# Reshaping a minibinder on a G/U mismatch-specific DNA glycosylase

The surface this binder covers is mostly loops, with short stretches of helix, and it mixes arginines with exposed hydrophobic side chains. It belongs to a G/U mismatch-specific DNA glycosylase from Pseudomonadota. The binder is a 79-residue minibinder that presents two helices and their connecting loop.

Target sequence: MNPLPDLLAPNLAVVFCGINPGLRAAEIGHHFAGRNNRFWTVLHRAGFTPTVFAPEDDARLLDHGCGLTTTVARASASAADLDAAEFRRDAPALIEKLEKYCPRFVAFLGRDAYRPFAPRHAAWGEQRERVGGAIAWLLPNPSGLNRMTLDDLVEAYAELHRAAL

Starting binder: MTRRAVRALERLADGLFNEQYRLFVAMGEVNEAFPDDDDPVYKRLLEAYQAEDARIEAFQDVVDEALERGYEELERAAQ

A model of the two together, with the target as the first chain:
């Protein structure tokens, strides 16, 4: 099942790449719709959007030079188990998307989303190796489950925003 | 380090990833089921989850370091 379409267009400045669609996002068909997900607040405070978008307005992100995809298209609620092998298996499809749309940056949202492409010890921020021709950037997972504070999340995302200007 | 050891470490790394991700998904369901972030039961569950997540991450770091060494040793032995 793939109930959550990618938000992609040619030559975006940044494509944000999560692990896979969350349960709530898959149910309503809009990205980062989970109750405690901080993504939209963080994006606004980091400078990517002029206001805090509601999940229902996610497609408008394209008007601001940004897109959204996931390493794995399958929603976690639609599958009992999502495992490391599936991440590795689906990574080539993500590379093909990035080669097709040619964004300047791909920003992986958490080390798990980035794991198929680099060692676990990768530092936050700009990575040495490109992914699908895009500059790879590693950002913390914006989920409210992540122990990182909101302010620290905003600073990490703002660093990318400054690089993308 | 032997090829067998590297293979065992690879399986351990996959197991740790699977455990971490399943906990994240399961805790996501708990999060959606609690309507109030200030519920003290929810807050204790979140704290416990975050502690366990950090512990798994520390284990992953050790395994990843061991794997890096193992790959280097096998590469040298093949030259």
């Amino acid at each position: 099942m793939n109930p959550l379409p990618d938000l992609l267009a040619p030559n975006l400045a940044v494509v944000f790449c999560g692990i896979n669609p969350g349960l709530r996002a898959a149910e309503i068909g809009h990205h980062f719709a989970g109750r405690n997900n901080r993504f939209w607040t963080v994006l606004h405070r980091a400078g990517f959007t002029p206001t805090v978008f509601a999940p229902e307005d996610d497609a408008r992100l394209l008007d601001h030079g940004c897109g959204l995809t996931t390493t794995v298209a399958r929603a976690s609620a639609s599958a009992a188990d999502l495992d490391a092998a599936e991440f590795r298996r689906d990574a080539p499809a993500l590379i093909e998307k990035l080669e097709k749309y040619c964004p300047r940056f791909v920003a992986f949202l958490g080390r798990d989303a980035y794991r198929p492409f680099a060692p676990r010890h990768a530092a936050w921020g700009e990575q040495r190796e490109r992914v699908g021709g895009a500059i790879a950037w590693l950002l913390p997972n914006p989920s409210g489950l992540n122990r990182m504070t909101l302010d620290d999340l905003v600073e990490a995302y703002a660093e990318l925003h400054r690089a993308a200007l | 380090m032997t090829r067998r050891a590297v293979r065992a470490l690879e399986r351990l790394a996959d197991g740790l990833f699977n455990e971490q991700y399943r906990l994240f998904v399961a805790m996501g369901e708990v999060n959606e089921a609690f309507p109030d972030d200030d519920d003290p039961v929810y807050k204790r569950l979140l704290e416990a989850y975050q502690a366990e997540d950090a512990r798994i991450e520390a284990f992953q770091d050790v395994v990843d370091e061991a794997l890096e060494r193992g790959y280097e040793e096998l590469e040298r032995a093949a030259q």

Every structure and binding change here is computed, not measured. Each mutant is built from, and compared with, the incumbent, the best design so far. Substitutions are always in the binder.

## F to W at position 24, D to Y at 36, E to M at 65

Q: Before I order this mutant, tell me: does it hurt binding?

A: Yes, predicted binding suffers badly, and no reliable complex emerges. In the incumbent, F24 on helix 1 rests against target S143 and L145, while D36 and E65 only graze the target. Tryptophan may be too bulky there, though its effect is not isolated.

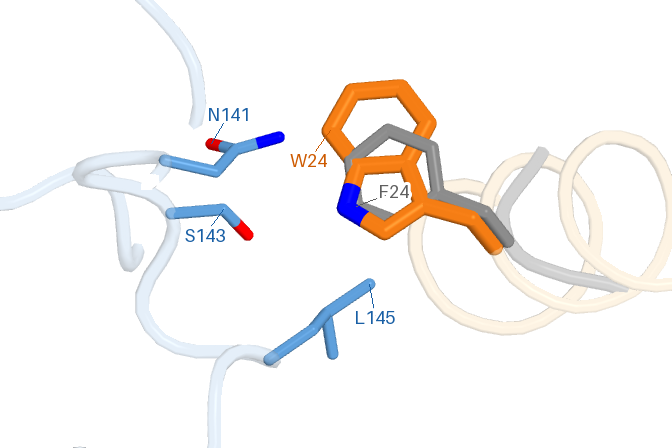
F to W at position 24, overlaid on the incumbent's pose near target N141, S143 and L145, with the old side chain gray, the new one orange and target residues blue. Throughout, dashed lines are the polar contacts of just the one model drawn; the description keeps to bonds found in a majority of the models.

## R to E at position 3, V to I at 30, Y to W at 49

Q: Gain, loss or no change?

A: A large predicted loss, with the binder's placement uncertain. Of these binder residues, only Y49 on helix 2 has a steady contact, against target L145, so its larger replacement is a plausible suspect.

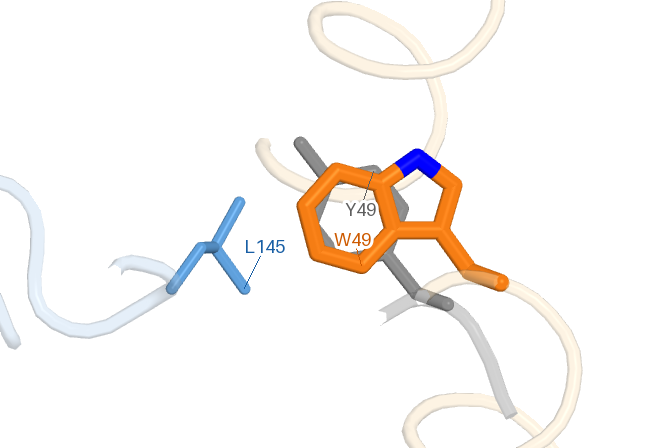
Y to W at position 49, beside target L145.

## Y to L at position 21, Q to W at 60, D to A at 64

Q: How would these substitutions change the interaction?

A: They are predicted to leave it about the same, so the incumbent stays. Binder L21 gives up tyrosine's hydrogen bond to target N20 but lies against L82 and F87. Binder A64 loses the salt bridge to target R115, while W60 spreads across target R115 and P119 to H121. New packing may offset the lost polar bonds.

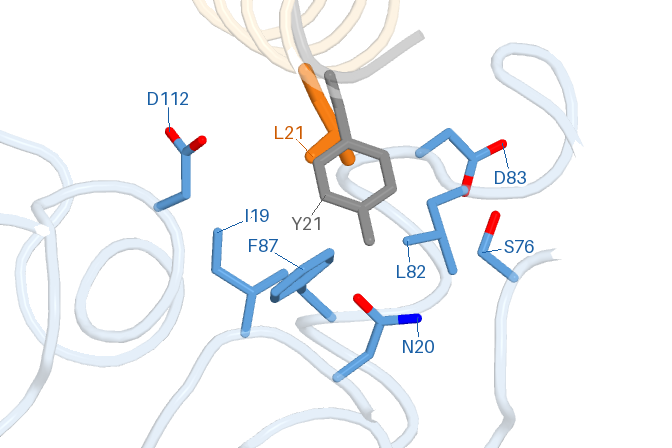
Y to L at position 21, among target residues including N20, L82 and F87.

## R to W at position 22, Q to K at 50, E to K at 65

Q: Can you predict the effect on complex formation?

A: It is predicted to be strongly disfavoured, with no trustworthy pose. The incumbent's Q50 hydrogen-bonds to the backbone of target L145 and leans on R147. Lysine would bring a positive charge near that arginine, a possible cause.

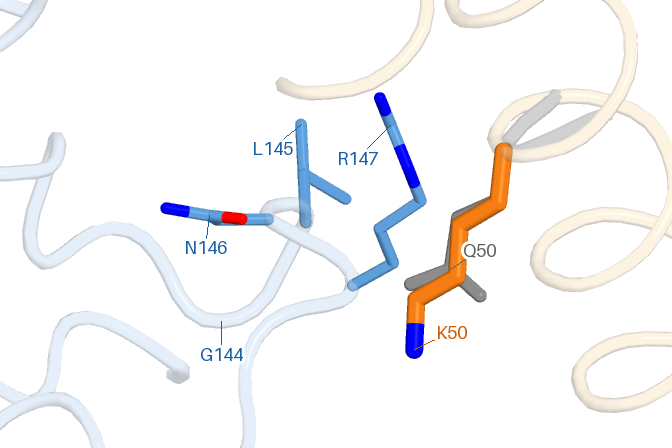
Q to K at position 50, overlaid on the incumbent's pose beside target G144 to R147.

## N to H at position 18, F to A at 24, Y to W at 42

Q: Might this mutant be a weaker binder?

A: Yes, it is predicted to be far weaker and finds no dependable position. Binder N18 hydrogen-bonds to the backbone of target A84, a bond histidine may not reproduce. Alanine also removes the ring that covers target L145. Either could matter.

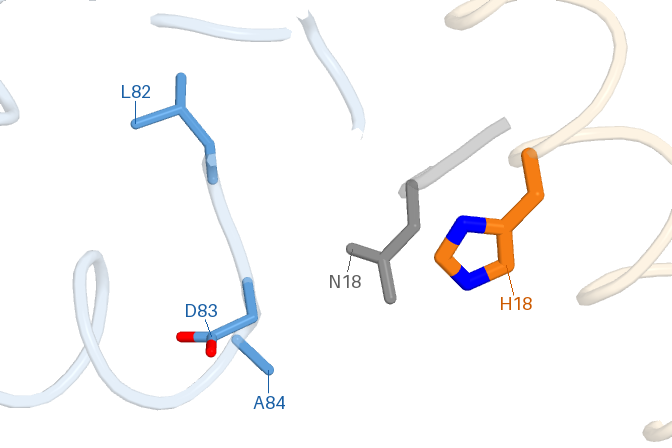
N to H at position 18, beside target L82, D83 and A84.

## E to Y at position 29, F to Q at 34, D to Y at 37

Q: Is this a gain-of-affinity mutant?

A: No, predicted affinity drops sharply, and the docking is unresolved. In the incumbent's loop, F34 bonds to target R35 through its backbone, and D37 engages target R35 and N36. Tyrosine removes that salt bridge, and losing the phenylalanine might unsettle the loop.

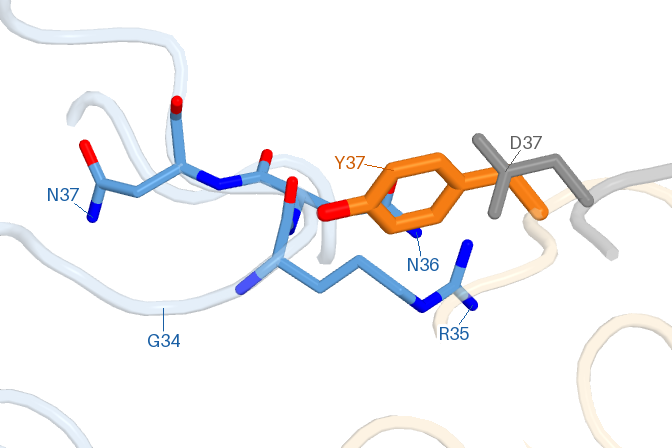
D to Y at position 37, overlaid on the incumbent's pose near target R35 and N36.

## E to M at position 32, Q to E at 50, D to E at 53

Q: Before this goes on the order sheet, does it hurt binding?

A: Yes, severely in the prediction, which settles on no convincing complex. Binder E32 and Q50 hydrogen-bond to the target backbone at R35 and L145 respectively, and D53 pairs with target R147. Methionine cannot readily replace the first bond, and glutamate lacks glutamine's hydrogen-bond donor.

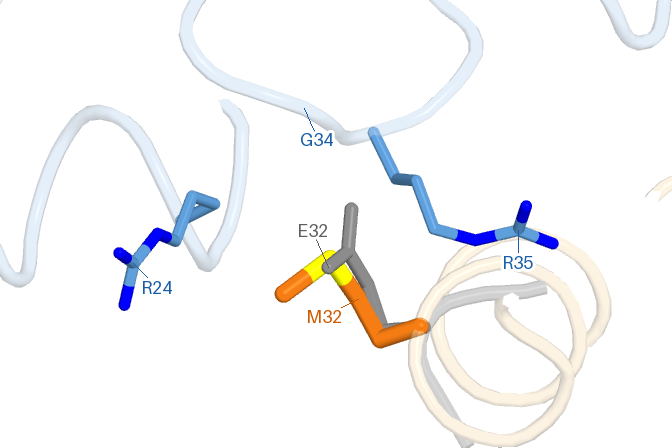
E to M at position 32, overlaid on the incumbent's pose near target R24, G34 and R35.

## A to I at position 5, N to H at 31, L to K at 46

Q: Is it a gain, a loss or no change?

A: A predicted loss. Binder H31 still reaches target N36 but lacks asparagine's side-chain bond to R35. Binder K46 stays against target L145 and adds a bond to the G144 backbone, while I5 makes no steady contact. Binder D37 loses target N36, and E57 loses target R111. These losses may outweigh the new contacts.

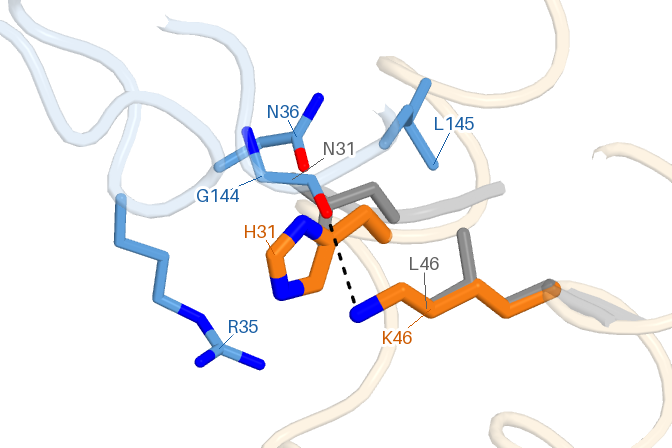
N to H at position 31 and L to K at 46, with target R35, N36, G144 and L145.

## P to T at position 35, D to N at 37, E to R at 65

Q: What would these do to the interaction?

A: They are predicted to strengthen it, and all three carry forward. Unlike proline, threonine has a backbone NH, and binder T35 gains a backbone hydrogen bond to target R35. Binder N37 trades a salt bridge for a hydrogen bond to that arginine and keeps target N36, while R65 only brushes target H121. The added loop bond may explain the gain.

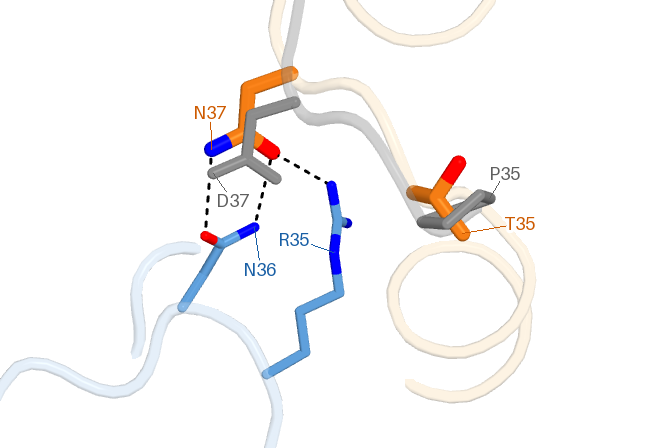
D to N at position 37 and P to T at 35, beside target R35 and N36.

## F to M at position 24, M to K at 27, E to Q at 32

Q: What do you predict for complex formation?

A: It is strongly disfavoured in the model, with no credible arrangement. Binder F24 and M27 both cover target L145, so this mutant removes a ring and puts a charge beside a hydrophobic side chain. It also alters the binder's bonding partner for the target R35 backbone.

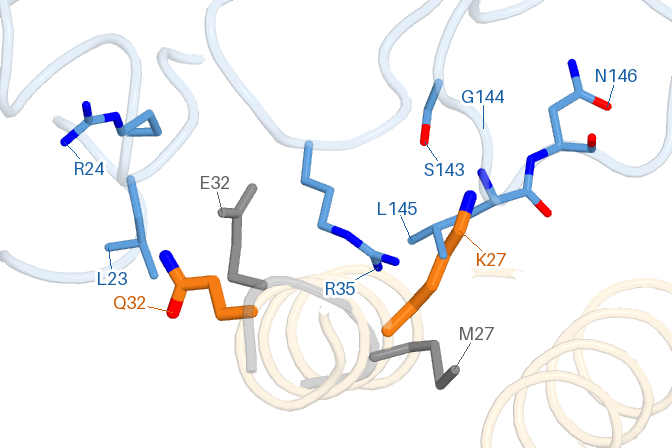
E to Q at position 32 and M to K at 27, overlaid on the incumbent's pose near target R35 and L145.

## E to D at position 32, F to V at 34, Y to W at 49

Q: I wonder, does this make a weaker binder?

A: Yes, a much weaker one by prediction. Binder W49 still meets target L145, and V34 keeps its backbone bond. But the shorter D32 holds target R35 only through its own backbone, and binder N31 loses its bonds to that arginine. Disruption around target R35 is a likely cause.

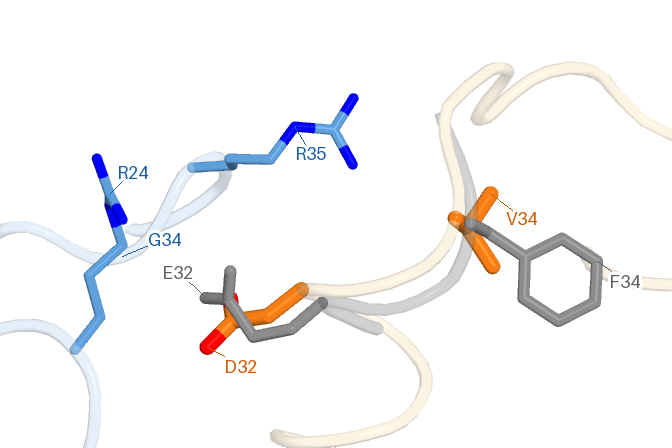
E to D at position 32 and F to V at 34, near target R24, G34 and R35.

## F to V at position 17, Q to H at 20, R to H at 22

Q: Does this mutant gain affinity?

A: Yes, predicted affinity improves, and it becomes the incumbent. Binder V17 touches less than phenylalanine but keeps target A84 and F87. Binder H20 now hydrogen-bonds to target D112, as does Q60. Binder H22, replacing an arginine with no steady contact, lies on target A79 and A80 and bonds to the L82 backbone. The smaller valine may make room around target D112.

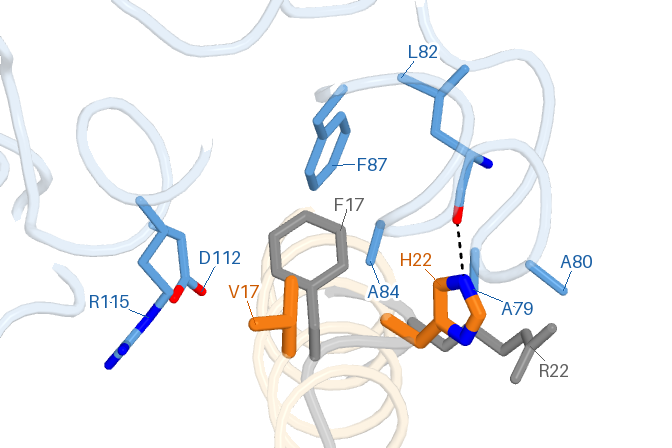
F to V at position 17 and R to H at 22, with target residues including A79, L82, F87 and D112.

## D to N at position 14, Q to D at 50, Q to E at 60

Q: Before I order it, will binding suffer?

A: Yes, greatly according to the model, which cannot place the binder reliably. Binder N14 cannot keep aspartate's salt bridge to target R88, and D50 is shorter than glutamine and lacks its donor. Binder E60 would put an acid beside target D112. Each is a possible penalty.

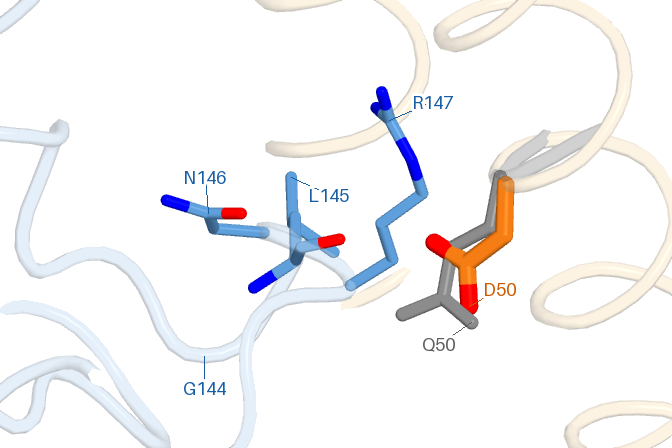
Q to D at position 50, overlaid on the incumbent's pose beside target G144 to R147.

## V to T at position 25, E to S at 68, R to Q at 69

Q: Gain, loss or no change here?

A: Essentially no predicted change, so none is kept. Binder T25 only skims target A79, where valine packed. Binder S68 exchanges contact with target R120 for a bond to the H121 backbone, and Q69 makes no steady contact. The trades seem to balance.

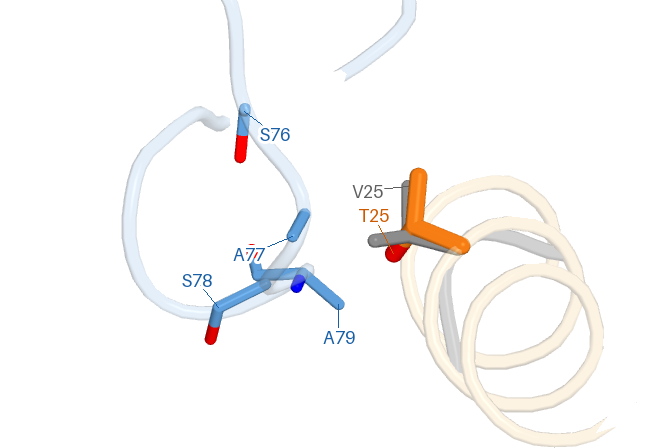
V to T at position 25, beside target S76 to A79.

## F to N at position 24, Q to Y at 50, A to R at 54

Q: How would this set change the interaction?

A: It is expected to weaken it greatly, leaving the pose undetermined. Binder F24 and Q50, both partners of target L145, are replaced together. Binder A54 sits against target R147, where another arginine could bring crowding and repulsion.

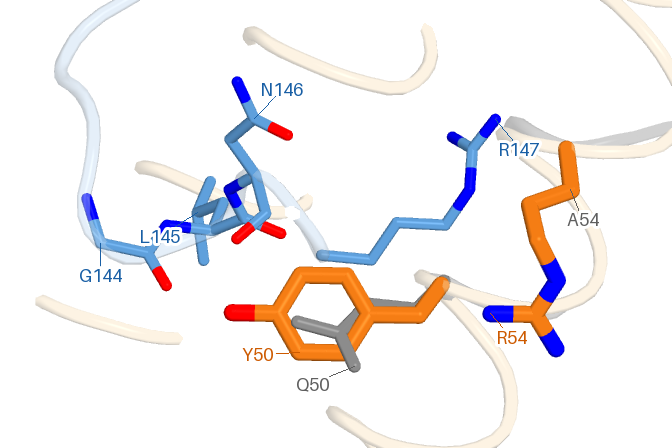
Q to Y at position 50 and A to R at 54, overlaid on the incumbent's pose beside target G144 to R147.

## Y to F at position 21, N to M at 31, F to Q at 34

Q: What is your prediction for complex formation?

A: It is predicted to be heavily disfavoured. Binder F21 loses the hydroxyl bonds to target N20 and S76, although leucine here was tolerated in an earlier combination. Binder M31 gives up asparagine's bonds to target R35, and T35 loses its bond too, while Q34 keeps its own. Again, the damage may centre on that arginine.

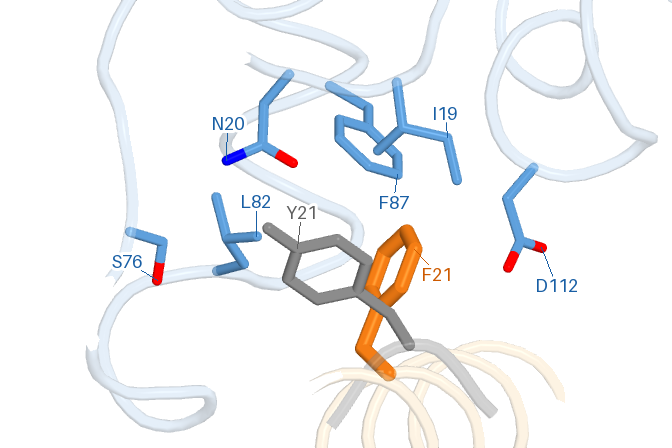
Y to F at position 21, among target residues including N20, S76, L82 and F87.

## V to T at position 17, L to I at 46, D to S at 64

Q: Could you tell me whether this binder is weaker?

A: Yes, it is predicted to be weaker. Binder T17 gains a hydrogen bond to target R115, but S64 loses the salt bridge to it. Binder I46 scarcely reaches target L145, and Q60 loses target D112. Since alanine at 64 was tolerated alongside other changes, the salt bridge alone may not explain this.

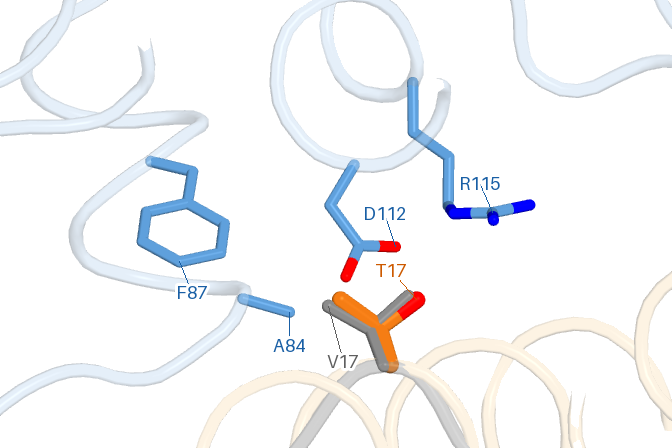
V to T at position 17, with target A84, F87, D112 and R115.

## V to T at position 25, F to L at 59, E to D at 72

Q: Is this a gain-of-affinity combination?

A: Yes, computed affinity improves, and all three are kept. Binder D72 forms a salt bridge with target R120 that glutamate did not, and D64 gains a backbone bond with target H121. Binder T25 rests on target A79 as valine did, and L59 has no steady contact. Threonine also appeared in a neutral mutant, so the new bonds are the likelier explanation.

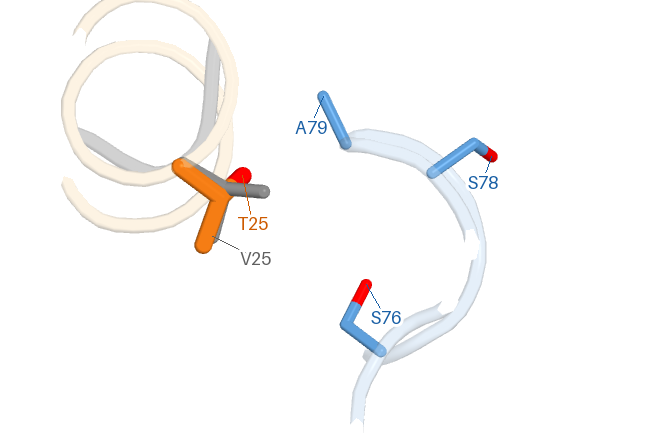
V to T at position 25, beside target S76, S78 and A79.

## The resulting design

This last incumbent is the best overall, with a confidently modelled interface and predicted binding far better than the start.

Final binder: MTRRAVRALERLADGLVNEHYHLFTAMGEVNEAFTDNDDPVYKRLLEAYQAEDARIEALQDVVDRALERGYDELERAAQ

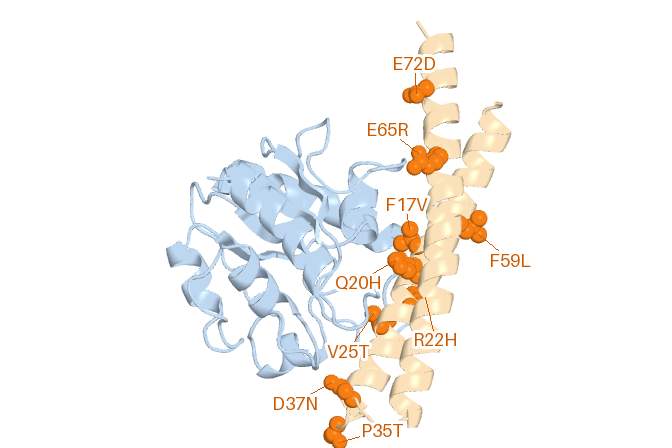
The final complex, with the target pale blue, the binder pale orange and side chains that differ from the start as orange spheres.

## What this target wants

Substitutions came in groups, so these preferences are inferences.

Around target L145, the predictions favor hydrophobic cover from binder F24, M27, L46 and Y49. Binder Q50 bonds to the backbone there, and the acids D53 and E57 meet target R147. Every mutant replacing F24, Y49 or Q50 fares far worse.

At target R35 and N36, they favor hydrogen bonds from binder N31, E32, T35 and N37, plus the F34 backbone. Every mutant replacing N31, E32 or F34 loses ground, even when the change looks conservative.

Along target A79 to R88 and at D112, they favor a compact hydrophobic V17 and histidines at binder positions 20 and 22, alongside the retained D14, N18 and Y21. Binder acids D64 and D72 suit target R115 and R120, though that edge appears more forgiving.

The predictions argue against disturbing the cover on target L145, breaking the bonds to target R35, or adding positive charge beside target R147.